The starting design is a 91-residue helical minibinder set against RelE, the toxin of a bacterial addiction module.

Target sequence: MSAMKLIEITDAAKNDMRLLPSGQLKKVHEFIYHKLSRRTKPMDEYEDTYRVKANFFKCNIESLSIYFEKEPRGKLIIARITAKTGPY

Starting design: MEEKIEKIYKLAEKTFDKMPKKGDQVDVLMILFMISFYVEIKLNKGKKVTEEELKKAMIKIRKENGIPDKKEIKDFISKKFIPKVIKILNN

The two are predicted to dock like this:
């Protein structure tokens, strides 16, 4: 029960994912559920992750960027998945 | 225990590769990986996971995420994924 409330995939992010090849889809899902969700340090201390504003971050994975919010209580909200456009 | 969790996520990937390409592939991956995540959380809390709990989790995941109830997808996950997850946990 509580596990299913720790990660939210928004409709916008679901639509973004529908544009991806199946190989990238699998990598994105593995990253979100098995890697990103396990992070215990502040998100901006990871080399692949940059603060966009407040609690909103951009994480680079291969050729993609995952935009997400981390709520203070730990919930991840995946907002967008786009082509990587640089370090920022 | 980490080895079993890794095997379960790899199984989710392999199951996705073998599923019939019917329905929304994003929805299918979401179900497979959210079940895997559910198992990980339960194991990290030292709890046992039953086949019936995983079948109920699949229903809850589908409803909470607005995923249509597609019989072929449900049957495939219930018959090809969930039992194999339990097998990994019991080894």
């Amino acid at each position: 029960m509580s596990a299913m409330k720790l990660i939210e995939i928004t409709d916008a992010a679901k639509n973004d994912m529908r544009l991806l090849p199946s190989g990238q889809l699998k990598k994105v899902h593995e990253f979100i559920y098995h890697k990103l969700s396990r992070r215990t340090k502040p998100m901006d201390e990871y080399e692949d992750t940059y603060r966009v504003k407040a609690n909103f971050f951009k994480c680079n994975i291969e050729s993609l960027s995952i935009y997400f919010e981390k709520e203070p209580r730990g919930k991840l909200i995946i907002a967008r998945i786009t082509a990587k456009t640089g370090p920022y | 225990m980490e080895e079993k969790i890794e095997k379960i996520y790899k199984l989710a990937e392999k199951t996705f590769d073998k599923m019939p390409k019917k329905g929304d592939q994003v929805d299918v991956l979401m179900i497979l990986f959210m079940i895997s995540f559910y198992v990980e959380i339960k194991l990290n809390k030292g709890k046992k996971v039953t086949e019936e709990e995983l079948k109920k989790a699949m229903i809850k995941i589908r409803k909470e995420n607005g995923i249509p109830d597609k019989k072929e997808i449900k049957d495939f996950i219930s018959k090809k994924f969930i039992p194999k997850v339990i097998k990994i946990l019991n080894n």

The binder's second helix runs along the middle of the site. Its V26 sits among target K14, M17, R18 and L25, while its F33 and F37 flank target Y33. The first helix lies alongside, reaching from target K26 to H34 and R38, and the third covers target M4. All structures and outcomes here are computed predictions, unverified by experiment.

Round 1 tries F33I. The binder's F33 rests against target H29, E30 and Y33. With this mutation, the complex is predicted to form far less readily. No reliable bound arrangement emerges, so there are no new contacts to read, though a branched side chain may be a poor substitute for a flat ring. The starting design remains the current lead.

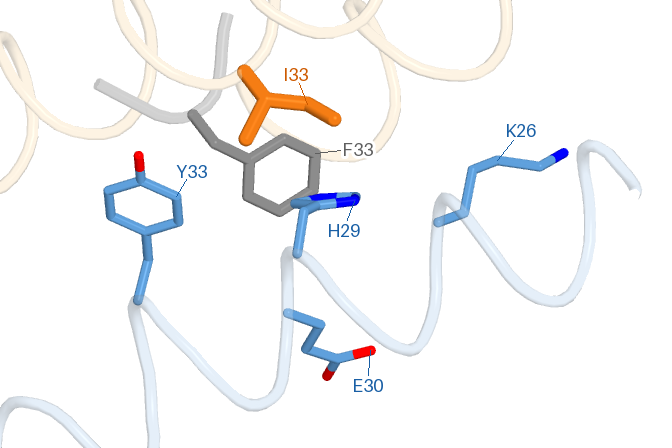
F33I near target K26, H29, E30 and Y33, with the old side chain in gray, the new one in orange and target residues in blue. The close-ups each come from a single predicted structure, whose polar contacts are dashed; a bond that most other predictions lack is treated as absent in the text.

Round 2 tries L29G, removing a second-helix leucine that touches target L25, K26 and H29. The prediction marks it as affinity-enhancing. The glycine only grazes target H29. Nearby, binder F16 shifts from target S22 to L25, binder Q25 gains a hydrogen bond to target S22, and binder D24 loses its salt bridge to target R18. The gain may come from how these neighbors settle, more than from glycine itself. L29G is carried forward.

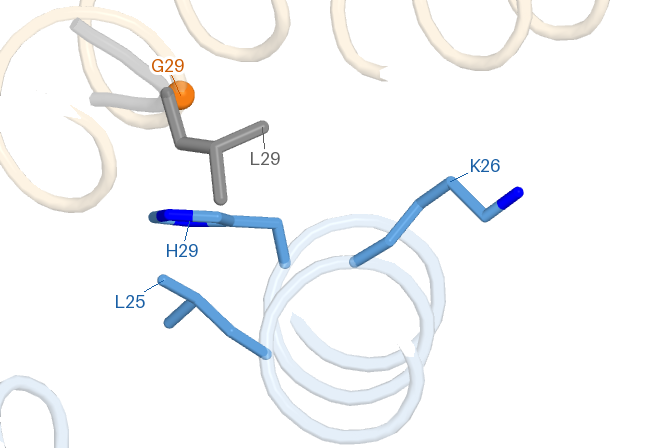
L29G beside target L25, K26 and H29.

Round 3 tries E2G near the start of the first helix, where the glutamate forms a salt bridge with target R38. The mutation is expected to spare affinity. Glycine makes no lasting contact, so that bridge appears dispensable, perhaps because binder E40 also pairs with the same arginine. The current lead keeps E2.

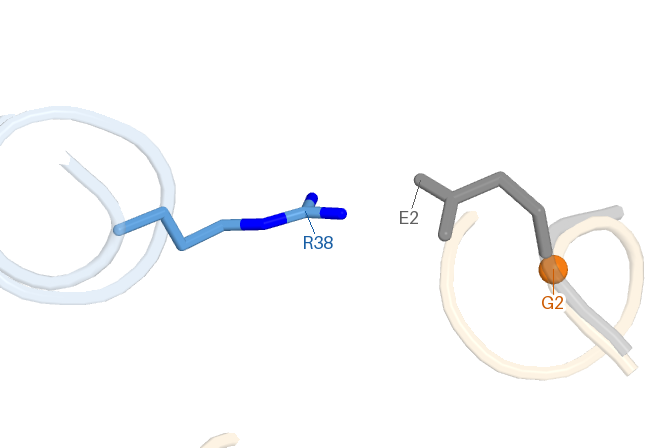
E2G beside target R38.

Round 4 tries E13D, shortening a first-helix glutamate that lies against target K26 and the similarly negative target E30. The short version: likely worse binding. The aspartate forms a salt bridge with target K26 but stays close to E30. A plausible reading is that the repulsion persists, with a shorter side chain less able to steer its charge away.

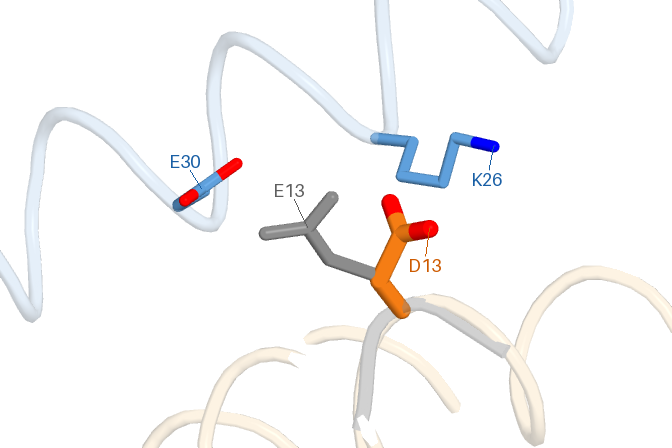
E13D with target K26 and E30.

Round 5 pairs E13G with M30Q. Binder E13 touches target K26 and E30, while M30, on the binder's second helix, touches target I9, K14 and H29. With both mutations, the complex is predicted to form more readily. G13 hardly reaches target K26, and Q30 hydrogen-bonds to target K14. Removing a repulsive charge could help, as could giving the lysine a polar partner, but the two effects cannot be separated. Both join L29G in the current lead.

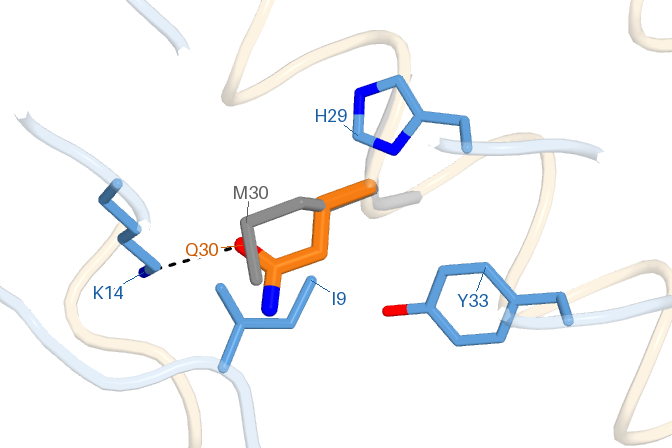
M30Q among target I9, K14, H29 and Y33.

Round 6 tries K60E, reversing the charge of a third-helix lysine that leans on target M4. The computed verdict is affinity-neutral. The glutamate leans on the same methionine, which suggests that this contact uses the side chain's carbon stem and cares little about its tip. The current lead keeps K60.

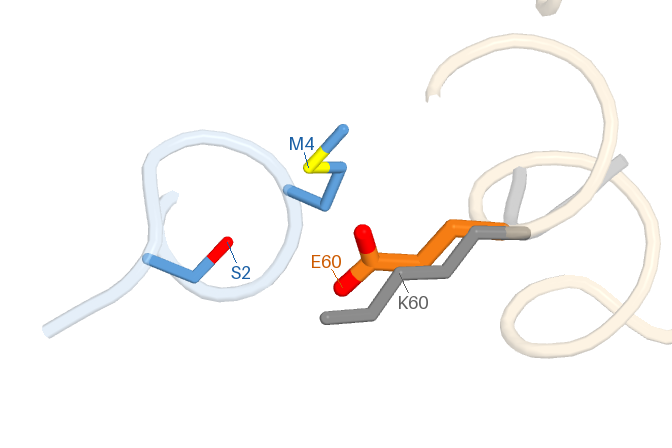
K60E near target S2 and M4.

Round 7 tries F16G, removing a first-helix ring that covers target L25 and K26. The mutation compromises predicted affinity. Glycine holds no steady contact, and binder Q25 no longer packs against target S22, although binder Q30 picks up target I9. The likely cost is the lost nonpolar cover over the leucine and the lysine's stem.

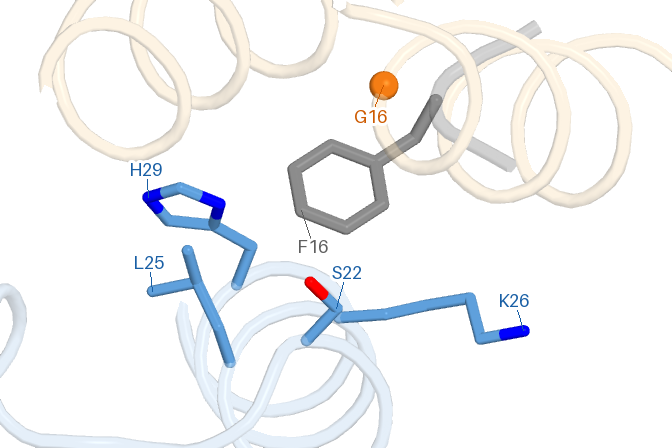
F16G facing target S22, L25, K26 and H29.

Round 8 tries F33V, putting a small branched side chain in place of the ring that meets target H29, E30 and Y33. In short, binding is likely to be much worse. Valine still touches target H29 and Y33 but loses E30, while binder E6 gains packing against target H34. Hydrophobic character alone seems insufficient here without the ring's reach and broad face.

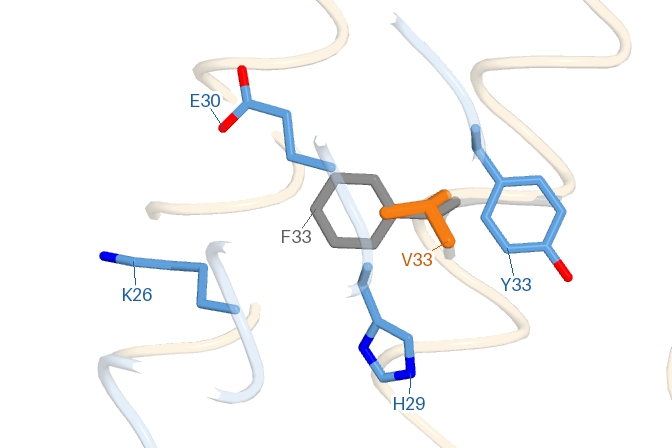
F33V near target K26, H29, E30 and Y33.

Round 9 tries G29Y, where the binder's glycine only brushes target H29. If the binder takes this mutation, the complex is expected to form far less readily. Tyrosine contacts target L25, K26 and H29, but binder F16 loses its hold on the first two, and binder D17 stops packing against target K26. New salt bridges, from binder D24 and D27 to target R18 and K14 respectively, do not make up the difference. The bulky ring probably crowds the first helix off its patch.

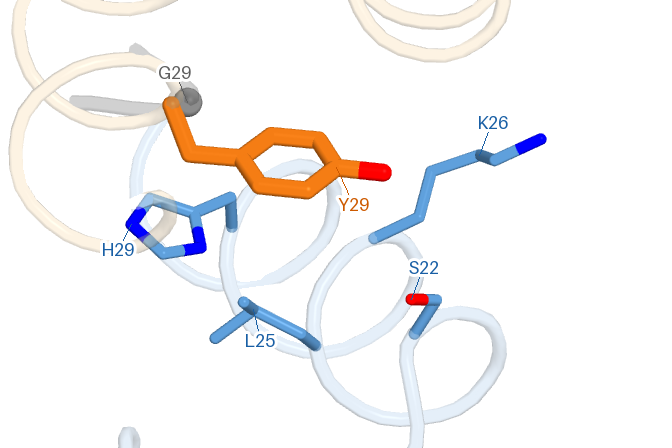
G29Y alongside target S22, L25, K26 and H29.

Round 10 tries F16V, exchanging the ring over target L25 and K26 for a smaller hydrophobic group. It is predicted to be affinity-reducing. Valine finds no stable contact, and binder D17, Q25 and F37 each lose some packing, though binder D27 gains a salt bridge to target R18. Like glycine, valine appears too short to span the gap.

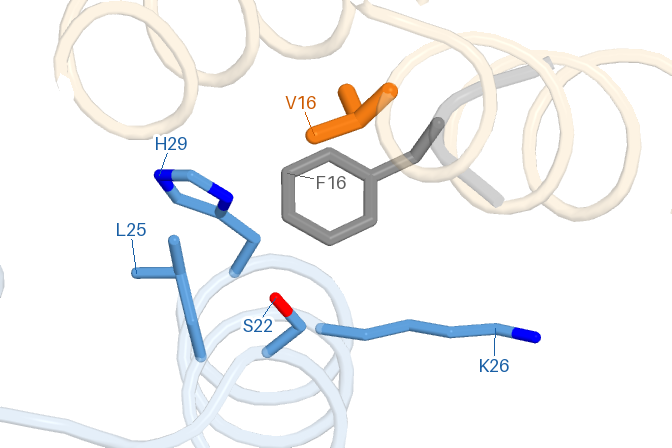
F16V facing target S22, L25, K26 and H29.

Round 11 combines Q30W and F33Q. Binder Q30 hydrogen-bonds to target K14, and binder F33 lies against target H29, E30 and Y33. The pair severely compromises modelled affinity. W30 trades the hydrogen bond for packing against target I7, I9 and Y33, while Q33 touches target H29 and Y33 and hydrogen-bonds to H34. Binder Y9 loses both its packing and its backbone hydrogen bond with target Y33. The missing phenyl ring, the added bulk or both could be responsible.

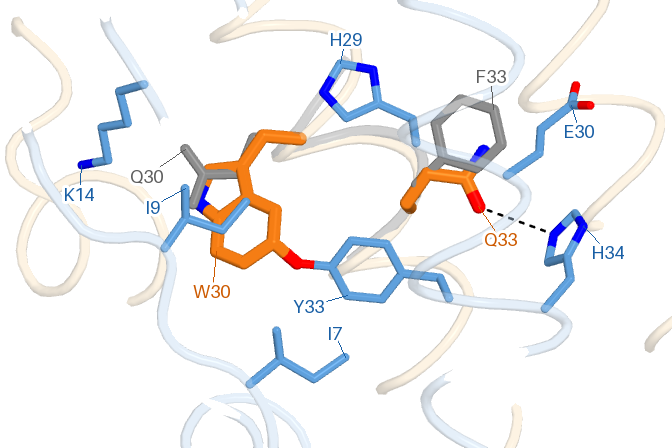
Q30W and F33Q with target I7, I9, K14, H29, E30, Y33 and H34.

Round 12 tries F37W, enlarging a second-helix ring that sits among target A3, L6, I7, Y33 and S37. The short version: likely no change in binding. Tryptophan keeps most of those neighbors, swapping target A3 for M4. This spot seems to have room for a larger ring without rewarding it, and the mutation is not kept.

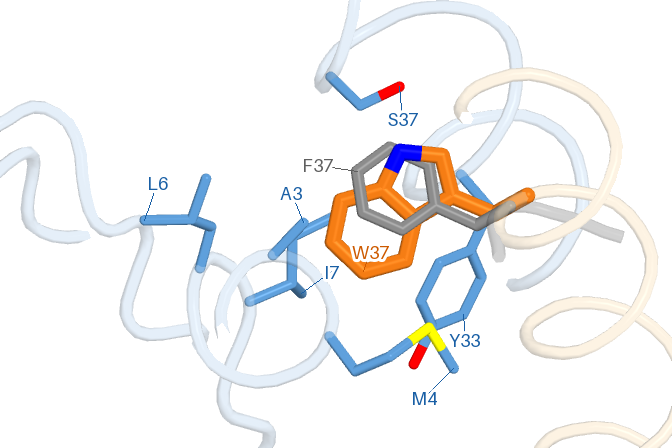
F37W among target A3, M4, L6, I7, Y33 and S37.

Round 13 tries K60R, again at the binder lysine resting on target M4. With arginine there, the complex is predicted to form about as readily. The methionine contact persists, as it does with glutamate, supporting the idea that several long side chains serve equally well. The current lead is unchanged.

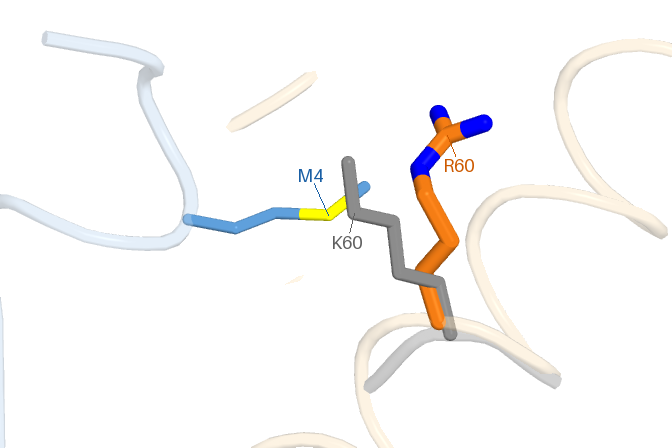
K60R beside target M4.

Round 14 tries F33L, placing leucine where the binder's ring contacts target H29, E30 and Y33. The prediction labels it strongly affinity-reducing. Leucine retains target H29 and Y33 but misses E30. Binder Y9 lets go of target Y33 and binder F37 of target I7, even as binder D27 and Q30 gain polar contacts. The phenyl ring may therefore help seat its neighbors as well as fill its own space.

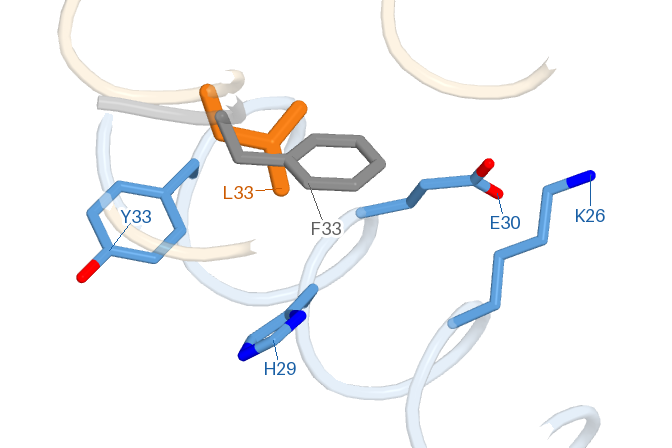
F33L near target K26, H29, E30 and Y33.

Round 15 tries G29L, restoring the original leucine where glycine just skims target H29. The mutation spares predicted affinity. Leucine again touches target L25, K26 and H29, and binder D24 regains target R18, while binder F16 loses target L25 and binder Q25 loses target S22. This largely reverses the contact changes of round 2 without reversing the gain. Glycine's advantage may depend on binder positions 13 and 30, which have since changed, but the contacts do not settle it. The current lead keeps G29.

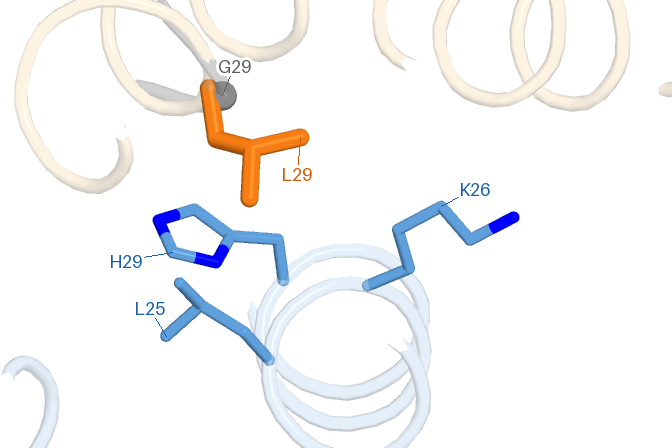
G29L beside target L25, K26 and H29.

Round 16 combines V26E and A57G. Binder V26 nestles among target K14, M17, R18 and L25, while A57, on the binder's third helix, scarcely meets target M4. In brief, binding is likely worse. E26 keeps the valine's neighbors and adds salt bridges to target K14 and R18, and G57 makes only glancing contact with target M1 and M4. Placing a charge against nonpolar residues may cost more than the bridges repay, or glycine may loosen its helix. Neither mutation is tested alone.

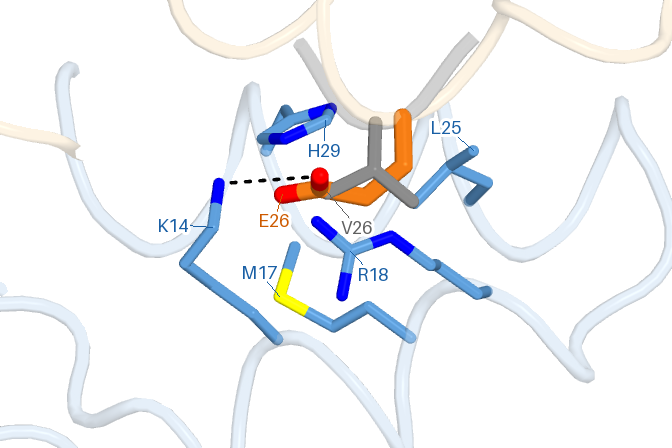
V26E among target K14, M17, R18, L25 and H29.

Round 17 tries F37K, replacing the ring that touches target A3, L6, I7, Y33 and S37 with a flexible, charged chain. If the binder takes this mutation, the complex is expected to form more readily. Lysine packs against target A3 and hydrogen-bonds to target S37 and the backbone of Y33. Binder I41 gains target L6, binder E64 gains target M4, and binder D27 pairs with target R18. The amine probably satisfies oxygen atoms that phenylalanine and tryptophan merely cover. F37K joins the current lead.

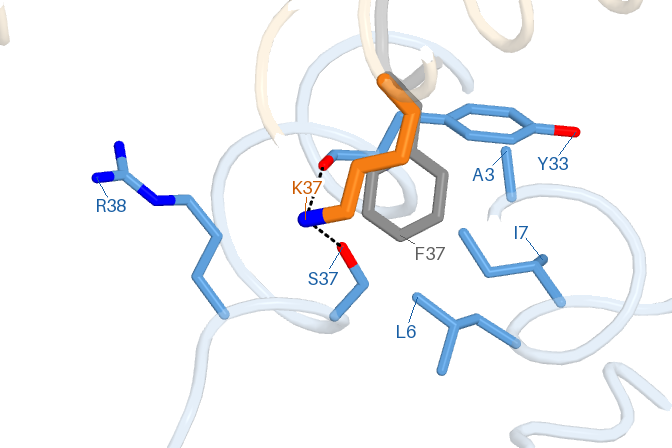
F37K among target A3, L6, I7, Y33, S37 and R38.

Round 18 tries F33Q by itself, at the ring contacting target H29, E30 and Y33. The computed verdict is affinity-reducing. Glutamine keeps target H29 and Y33 but loses E30, and binder E40 stops packing against target R38. A flexible polar chain apparently cannot stand in for the ring either, so the binder keeps F33.

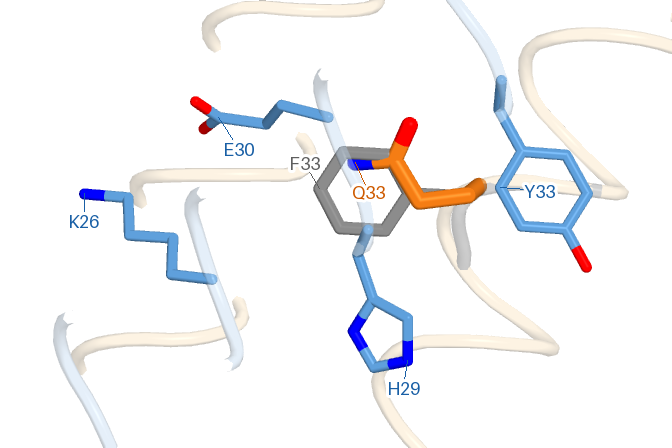
F33Q near target K26, H29, E30 and Y33.

The best design overall is the one from round 17, carrying E13G, L29G, M30Q and F37K. It is predicted to bind far better than the starting design, and its interface is modelled with confidence.

Final design: MEEKIEKIYKLAGKTFDKMPKKGDQVDVGQILFMISKYVEIKLNKGKKVTEEELKKAMIKIRKENGIPDKKEIKDFISKKFIPKVIKILNN

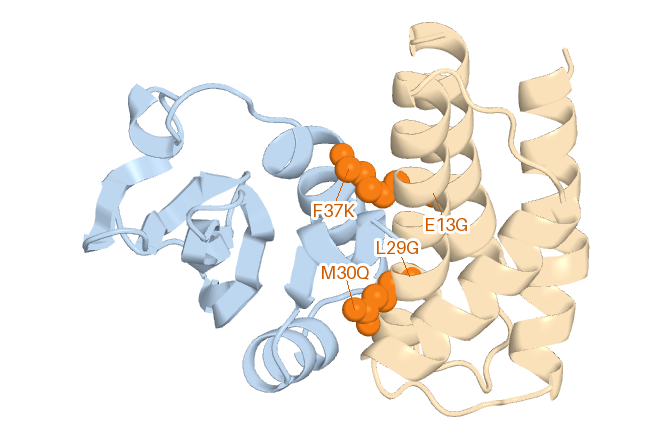
The final complex, with the target in pale blue, the binder in pale orange and the side chains that differ from the start as orange spheres.

What the predictions favor for this target begins with two binder phenylalanines. F33 lies against target H29, E30 and Y33, where isoleucine, valine, leucine and glutamine all fall short. F16 reaches target L25 and K26, which glycine and valine cannot do. Binder Y9, against target Y33 and H34, and binder V26, against target M17 and L25, also look worth preserving, though neither is changed in isolation.

Around that core, the predictions favor well-placed polar groups. Binder position 37 does best with a long hydrogen-bond donor, lysine, reaching target S37 and the backbone of Y33. Glutamine at binder position 30, bonding to target K14, is favored together with glycine at position 13, which leaves no acid facing target E30. Binder positions 2 and 60 tolerate the changes tried.

Binder position 29 accepts glycine or, in the later setting, leucine, but the predictions argue against a large ring that competes with F16. They also argue against giving up either phenylalanine, and against judging a mutation by its new salt bridges, since several designs gain them and are still predicted to bind worse.